# Editing a minibinder against an Arthrobacter cupin protein

An aspartate on one of the target's strands meets two binder side chains at once, accepting a hydrogen bond from a tryptophan and forming a salt bridge with an arginine. The target is an (S)-ureidoglycine aminohydrolase cupin domain-containing protein from Arthrobacter, and its partner is a 64-residue minibinder with two helices.

Target sequence: MSTTTQLPAGTAVHPDSLELVHETVPAEAVASGSPTTGLYPLGSFAGVDLGVWEMTEGGMYDTEADEVFLVLSGSATVDFLARDGSVESTAELVPHTLMRLAAGTRTRWTVTRPLRKVYLTA

Starting binder: GPTREELLQQLRELRASEYAAAQALDEEYRDAEDGAEIDEYKRRAREILRIYWRQKIEIAAALQ

Co-folded model of the target and the binder:
């Protein structure tokens, strides 16, 4: 039934050592290259979903949830897009970047070294 | 239960559907300038994300 409890109290997980199952980004969402993404859910805490996400080299358009994430490894930029597709701002992502994403934000991710992050999503 | 290949196919189809739904919403609200219209656009965008997120989580957990 429920699969939301995958990080029991007192049990450590090392997010860097998890093997994530990847699949290709849908063709419609590819911005460049042939990126793949992986998602490794670790359950919920206080009503917030947590886990690990990863994207390989390439570009992808996405629509964001309400989320905080911490970058573990990799290099990327995130463009924050207006509804007409123009870039409103850009953020550089490096290890130890902590960032909040607002629900409904349209983004374009450009990954230059495979990016892995821990996410906390509402 | 579903095989690994079936789960990957389900995930691929789900993500394509999510992208299509988001694109359709953007097209519907392309010319919106009124504050109330923009608020409704944001509400619908969050709703799409919530629905698809739950399904993605379930499939991803089954793949692990």
């Amino acid at each position: 039934m429920s699969t939301t409890t995958q990080l029991p109290a007192g049990t450590a997980v090392h997010p860097d050592s998890l093997e994530l199952v990847h699949e290709t980004v849908p063709a419609e969402a590819v911005a460049s290259g042939s990126p793949t993404t992986g998602l490794y859910p670790l359950g919920s805490f206080a009503g917030v979903d947590l886990g690990v996400w990863e994207m390989t080299e390439g570009g992808m358009y996405d629509t964001e949830a309400d989320e905080v994430f911490l970058v573990l490894s990799g290099s990327a930029t995130v463009d924050f897009l207006a509804r007409d597709g123009s870039v409103e701002s850009t953020a550089e992502l490096v290890p130890h970047t902590l960032m909040r994403l607002a629900a409904g934000t349209r983004t374009r991710w450009t990954v230059t070294r495979p990016l892995r992050k821990v996410y906390l999503t509402a | 239960g579903p095989t690994r290949e079936e789960l990957l196919q389900q995930l691929r189809e789900l993500r394509a559907s999510e992208y299509a739904a988001a694109q359709a919403l953007d097209e519907e609200y392309r010319d919106a300038e009124d504050g109330a219209e923009i608020d409704e656009y944001k509400r619908r965008a969050r709703e799409i994300l919530r629905i698809y997120w739950r399904q993605k989580i379930e499939i991803a957990a089954a793949l692990q």

All structures and binding effects here are computed, and only experiments could confirm them. Each step edits the running best, initially the starting binder.

## Step 1: A45V

Is the A45V variant expected to keep, gain or lose binding?

It is likely to gain binding. The binder's Ala45, on helix 2, has no steady contact, whereas valine rests against the target's Gly104. Glycine leaves room for a neighbour, and the larger side chain plausibly fills it. Elsewhere, binder Trp53 gains packing against target Asp49, while binder Tyr41 and Leu49 loosen from target Arg83 and Glu64. A45V carries forward.

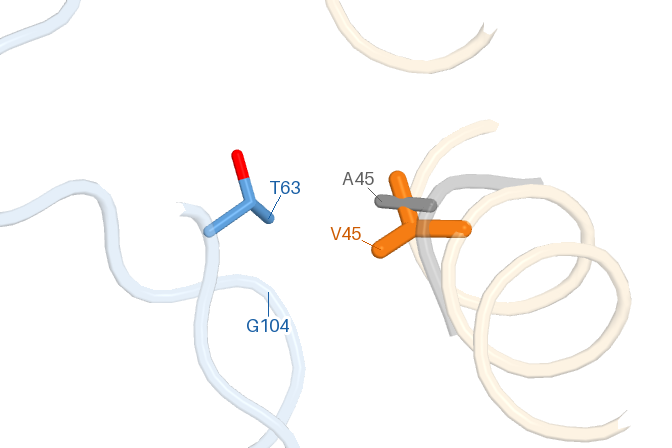
A45V beside target Thr63 and Gly104, with the old side chain gray, the new one orange and target residues blue. Each close-up shows one of several predicted models, with close polar atoms joined by dashes; only those that persist from model to model count as bonds in the text.

## Step 2: Y19M and L49H

With Y19M and L49H, is the binder predicted to become less sticky?

Yes, less sticky. On helix 1, methionine reaches target Pro26, Ala29 and Met60 but lacks tyrosine's hydrogen bond to the target's Glu28 backbone. On helix 2, histidine replaces a loosely engaged leucine and bonds to the target's Thr63 backbone. The pose shifts, and either edit could be responsible for the loss. Neither is kept.

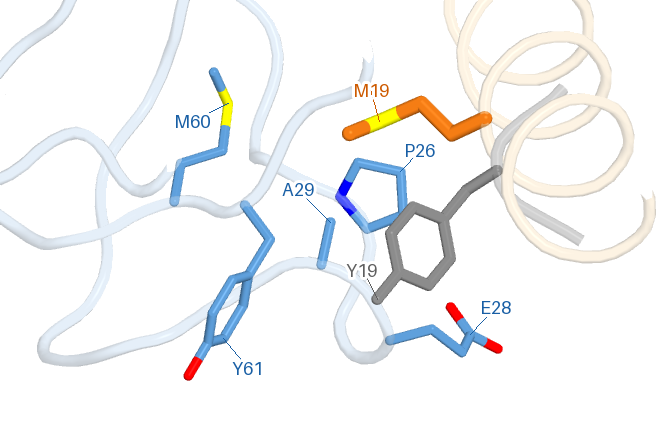
Y19M with target Pro26, Glu28, Ala29, Met60 and Tyr61.

## Step 3: Y19V and Q64S

Do Y19V and Q64S damage the modelled interface?

Yes, binding likely suffers badly. The binder's Tyr19 lies against target Glu28 and Ala29, and its terminal Gln64 against target Tyr40. The shorter replacements may fall short of these partners, but the variant has no reliable placement in which to check. Both edits are dropped.

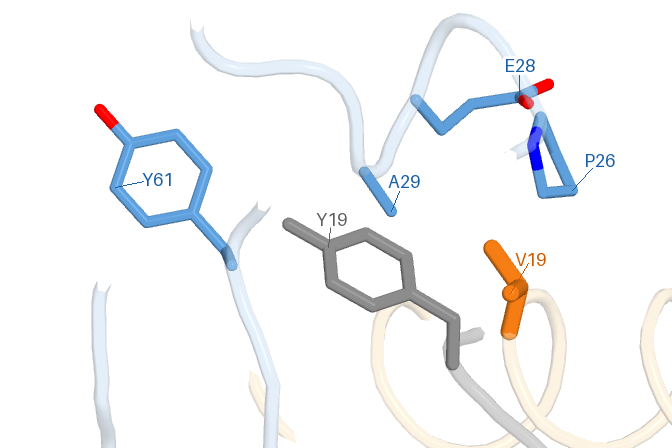
Y19V with target Pro26, Glu28, Ala29 and Tyr61.

## Step 4: R15A and Y19N

How is predicted binding affected by R15A and Y19N?

Very negatively. The binder's Arg15 lies along target Glu23 and Pro26 and hydrogen-bonds to target Thr37. Trimming it to alanine while also replacing the ring of binder Tyr19 may leave helix 1 with too little contact surface, though the new pose is uncertain. The running best stands.

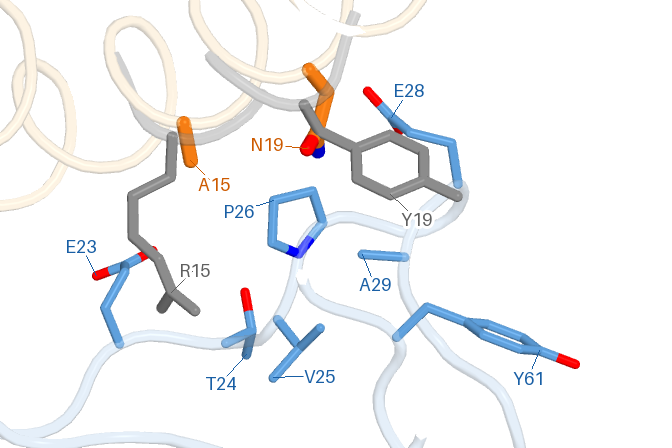
R15A and Y19N with target Glu23, Pro26, Glu28 and Ala29.

## Step 5: R12K and L63S

Should we expect R12K with L63S to keep, gain or lose binding?

Expect a large loss. The binder's Arg12 rests on target Glu23, and its Leu63 only grazes target Val21. Lysine preserves the positive charge, while serine removes hydrophobic surface and favors helices less. No dependable pose emerges, and the old contacts do not explain so large a drop. Neither edit stays.

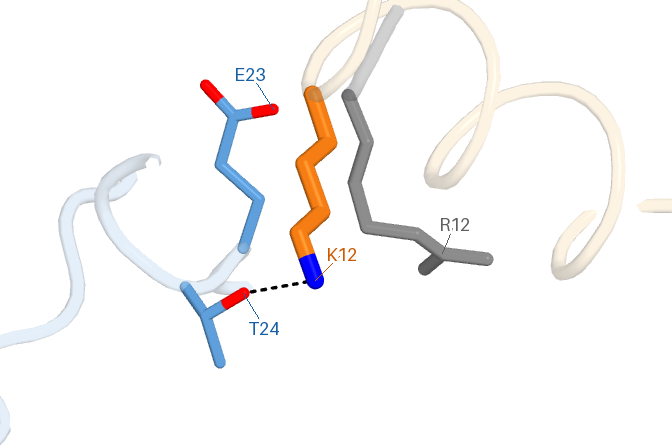
R12K with target Glu23 and Thr24.

## Step 6: A32V and A60E

Do A32V and A60E make the binder less sticky in the prediction?

No, it is about equally sticky. Binder position 32, in the loop, loses its backbone hydrogen bond to target Arg83. Position 60 trades target Leu39 and Pro41 for Val21, and its new negative charge sits near target Glu23. The pose shifts, and fresh contacts, including a hydrogen bond from binder Gln23 to target Thr63, may compensate. The running best is unchanged.

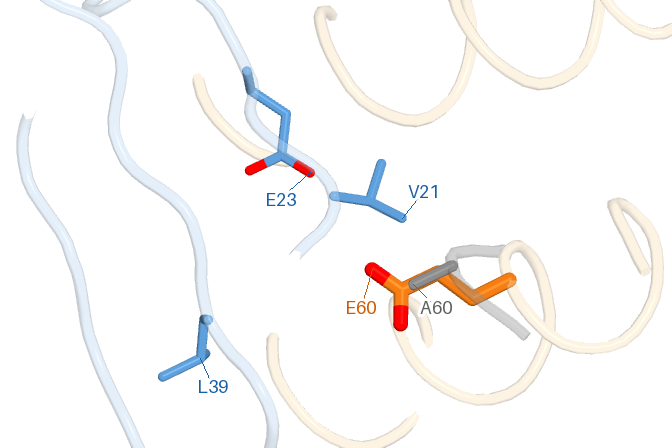
A60E with target Val21, Glu23 and Leu39, the old binder laid onto the new pose.

## Step 7: R4L and I57N

Are R4L and I57N expected to harm the interface?

Yes, severely. The binder's Arg4 contacts target Val21, and its Ile57 sits against target Pro41 and Asp49. Polar asparagine may be a poor partner for the nonpolar proline ring, but the variant cannot be placed reliably and R4L may contribute. Both are discarded.

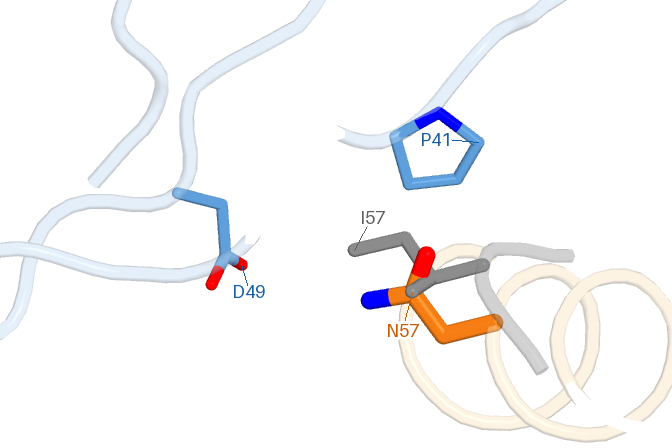
I57N with target Pro41 and Asp49, the variant laid onto the earlier design's pose.

## Step 8: Y19L and A60Y

How do Y19L and A60Y affect computed binding?

Very negatively. Leucine cannot reproduce binder Tyr19's hydrogen bond to the target's Glu28 backbone. Meanwhile, a bulky tyrosine may crowd the spot where binder Ala60 meets target Leu39 and Pro41. Without a trustworthy pose, both explanations remain tentative. The pair is not kept.

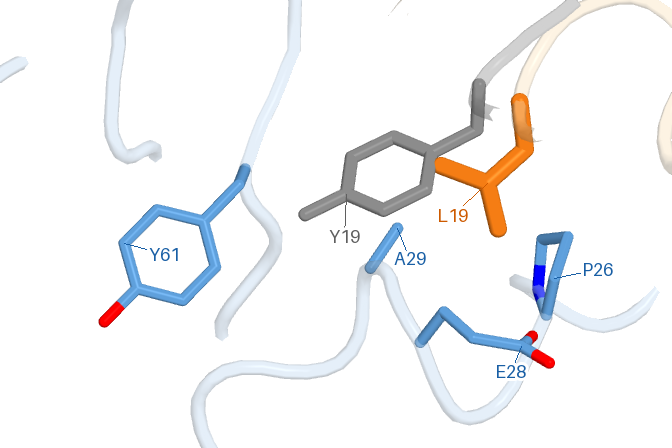
Y19L with target Pro26, Glu28, Ala29 and Tyr61.

## Step 9: A16L and I57Y

Is a binder with A16L and I57Y predicted to keep, gain or lose binding?

It is likely to lose a great deal. Both edits add bulk, one where binder Ala16 brushes target Pro26 and the other where binder Ile57 meets target Pro41 and Asp49. Crowding is possible, although no clear binding arrangement emerges to show it. The running best remains.

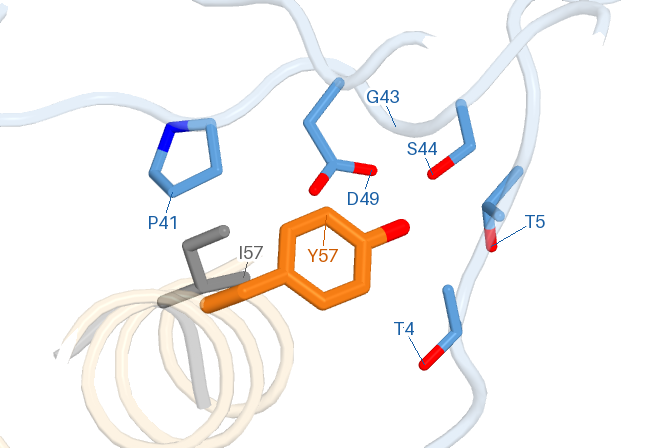
I57Y with target Thr4, Thr5, Pro41, Gly43, Ser44 and Asp49.

## Step 10: L49Q and I57Y

With L49Q and I57Y, does the modelled binder become less sticky?

Yes, less sticky. Where leucine made only glancing contacts, binder Gln49 bonds to the target's Thr63 backbone and touches its Ala65. Binder Tyr57 retains target Pro41, leaves Asp49, reaches Thr4 and Gly43, and bonds to the Thr5 backbone. The added hydrogen bonds may not repay the cost of taking polar groups out of water. Neither edit carries forward.

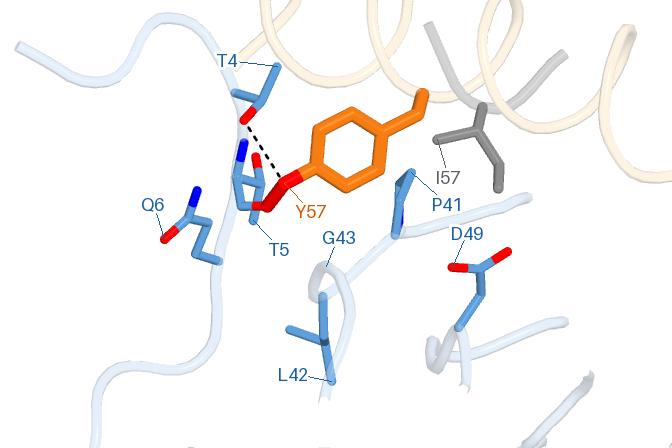
I57Y with target Thr4, Thr5, Pro41, Gly43 and Asp49.

## Step 11: Y19K and A60V

Do Y19K and A60V weaken the predicted interface?

Yes, binding likely suffers greatly. Lysine might seem a match for target Glu28, but binder Tyr19 bonds to that residue's backbone, so its charge need not help. Valine adds a branched side chain where binder Ala60 fits against target Leu39 and Pro41. The pose is too uncertain to separate these effects, and both edits are dropped.

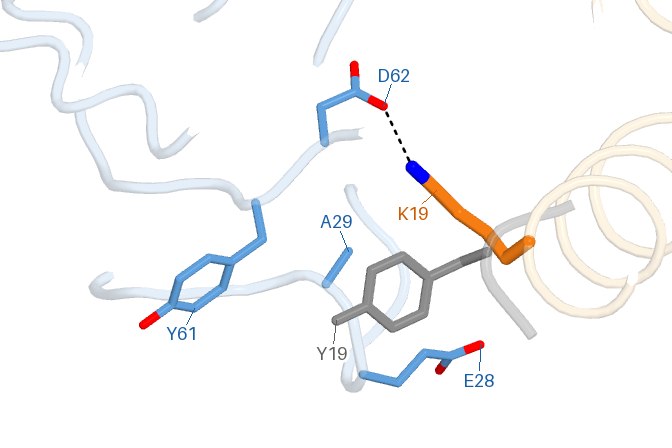
Y19K with target Glu28, Ala29, Tyr61 and Asp62.

## Step 12: L8F and I57S

What do L8F and I57S do to expected binding?

They reduce it sharply. Phenylalanine enlarges binder Leu8, which only skims target Val21, His22 and Glu23. Serine removes most of the hydrophobic surface that binder Ile57 offers target Pro41. As in step 7, a small polar replacement accompanies an unresolved pose, suggesting that this packing matters without isolating it. The running best holds.

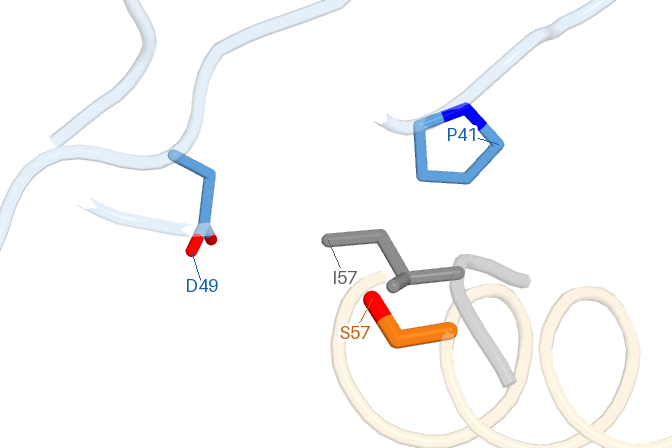
I57S with target Pro41 and Asp49, the variant laid onto the earlier design's pose.

## Step 13: R30A and W53R

Is the variant with R30A and W53R expected to keep, gain or lose binding?

It is likely to gain a great deal. Binder Trp53 lies against target Leu39, Tyr119 and Thr121 and hydrogen-bonds to target Asp49. Arginine keeps the Thr121 contact, forms a salt bridge with Asp49 and bonds to the target's Ala122 backbone. Binder position 30 only grazes target Arg83 before and after, so the new charge pairing is the likelier cause, though neither edit is tested alone. Binder Asp26 and Leu49 also gain packing against target Arg106 and Ala65. Both edits join the running best.

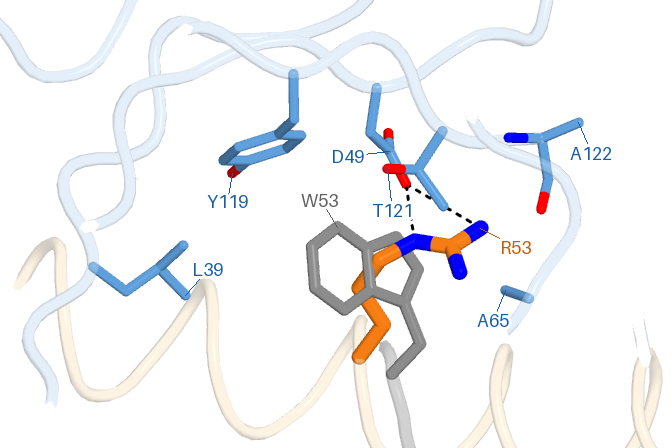
W53R with target Leu39, Asp49, Ala65, Tyr119, Thr121 and Ala122.

## Step 14: Y41L and Q64M

Are Y41L and Q64M predicted to leave the binder less sticky?

Yes, less sticky. Binder Tyr41 rests on target Gly104, a contact that leucine loses. At the binder's end, Met64 keeps glutamine's contact with target Tyr40 and adds target Gln6 and Pro41. Losing the ring may outweigh those additions, and the pair is set aside.

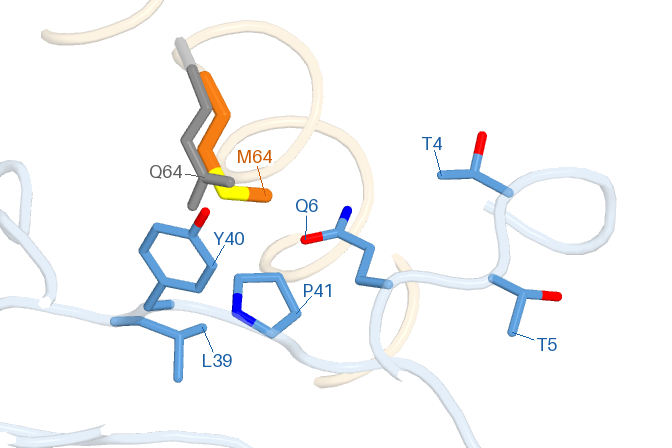
Q64M with target Gln6, Leu39, Tyr40 and Pro41.

## Step 15: Y29W

Does Y29W damage the computed interface?

No, binding likely holds. Binder Tyr29 scarcely reaches target Arg83, while Trp29 makes a backbone hydrogen bond with it. Binder Ala32 loses its own bond to that arginine, so the exchange plausibly cancels out. The edit is not adopted.

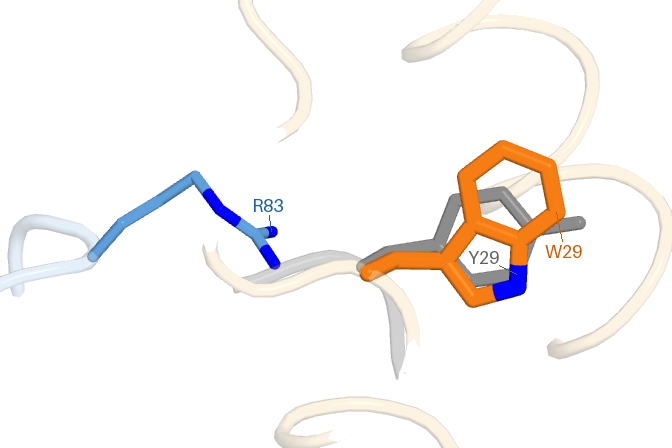
Y29W with target Arg83.

## Step 16: Y41S and I57Y

How is modelled binding affected by Y41S and I57Y?

Negatively. Binder Ser41 loses the contact with target Gly104. Binder Tyr57 keeps isoleucine's partners, adds target Leu39 and hydrogen-bonds to target Tyr119, while contacts around target Arg83 rearrange. The result echoes both the ring removal in step 14 and the earlier I57Y variants, so either edit could be costly. Neither stays.

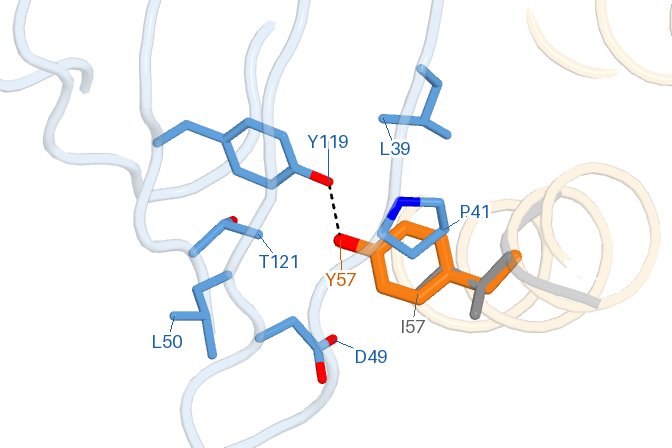
I57Y with target Leu39, Pro41, Asp49 and Tyr119.

## Step 17: A30D and R54K

Are A30D and R54K expected to keep, raise or lower binding?

They are likely to keep it. Binder position 30 remains at the fringe of target Arg83. Lysine loses binder Arg54's salt bridge to target Asp49 at little apparent cost, perhaps because binder Arg53 already pairs with that charge. The running best does not change.

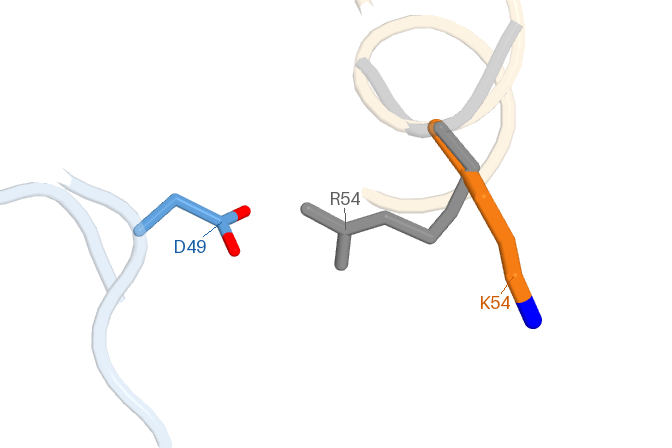
R54K with target Asp49.

## Step 18: L8H and A61R

With L8H and A61R, is the binder expected to become less sticky?

No, it is predicted to become stickier. Binder His8 turns leucine's faint contact with target Glu23 into a hydrogen bond, suggesting that a donor suits this acidic spot. Binder Arg61, like the alanine before it, only brushes the area around target Pro41, and binder Ile57 loses contact with target Asp49. Histidine offers the clearer explanation, but the edits are not separated. Both carry forward.

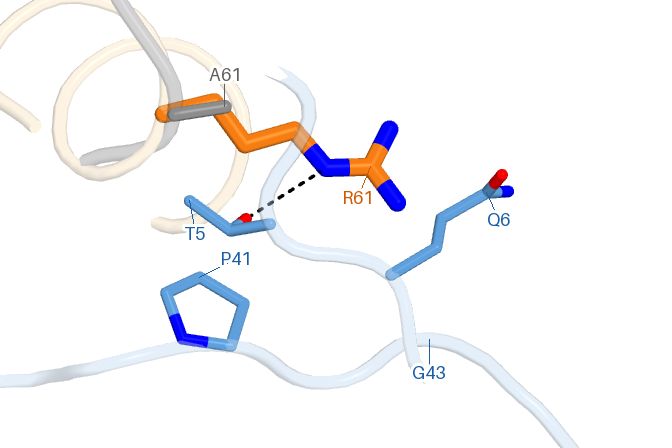
A61R with target Thr5, Gln6, Pro41 and Gly43.

## Step 19: R15M and Y19N

Do R15M and Y19N harm the predicted interface?

No, binding likely holds. Binder Met15 loses arginine's hydrogen bond to target Thr37 but lies against target Glu23 and Pro26. Binder Asn19 hardly reaches target Glu28 and Ala29, which tyrosine covered. Y19N fares far worse alongside R15A in step 4, so a long side chain at position 15, or the edits gained since, may cushion the loss of the ring. Neither edit is adopted.

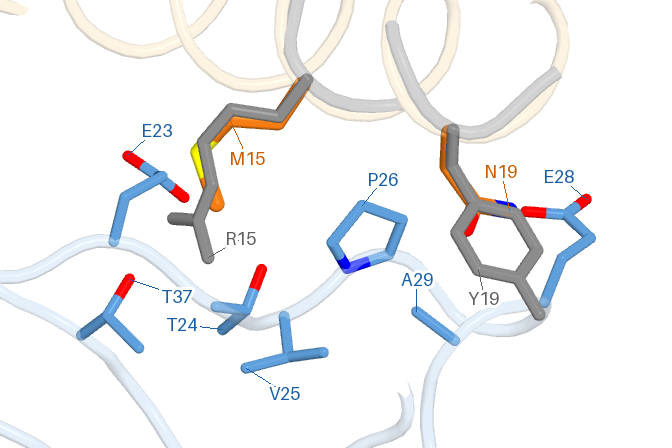
R15M and Y19N with target Glu23, Pro26, Glu28, Ala29 and Thr37.

## What this target wants from a binder

The overall best is the design from step 18, carrying L8H, R30A, A45V, W53R and A61R. It is predicted to bind far better than the start, with a confidently modelled interface.

Final binder: GPTREELHQQLRELRASEYAAAQALDEEYADAEDGAEIDEYKRRVREILRIYRRQKIEIARALQ

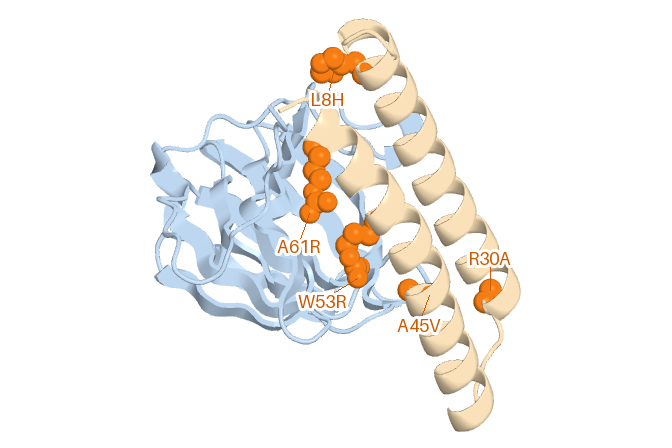
The whole final complex, with the target pale blue, the binder pale orange and side chains that differ from the start as orange spheres.

The predictions favor complementary partners for the target's charged residues. Binder Arg53 pairs with target Asp49 and belongs to the largest gain, while the neighbouring Arg54 appears more dispensable. Binder His8 and Arg12 engage target Glu23. Binder Arg46 and Asp26 pair with target Asp66 and Arg106, although no edit tests them.

They also favor well-fitted packing: valine at binder position 45 and tyrosine at 41 against target Gly104, isoleucine at 57 against target Pro41, and alanine at 60 against target Leu39 and Pro41. On helix 1, they favor a long side chain at 15 and tyrosine at 19, though one variant holds its ground without that ring.

The changes to avoid, judging from paired edits only, are small polar residues or tyrosine at binder position 57, loss of the ring at 41, valine or tyrosine at 60, and alanine at 15 together with loss of the ring at 19. Extra contacts alone are a poor guide, since several variants add them and still lose predicted binding.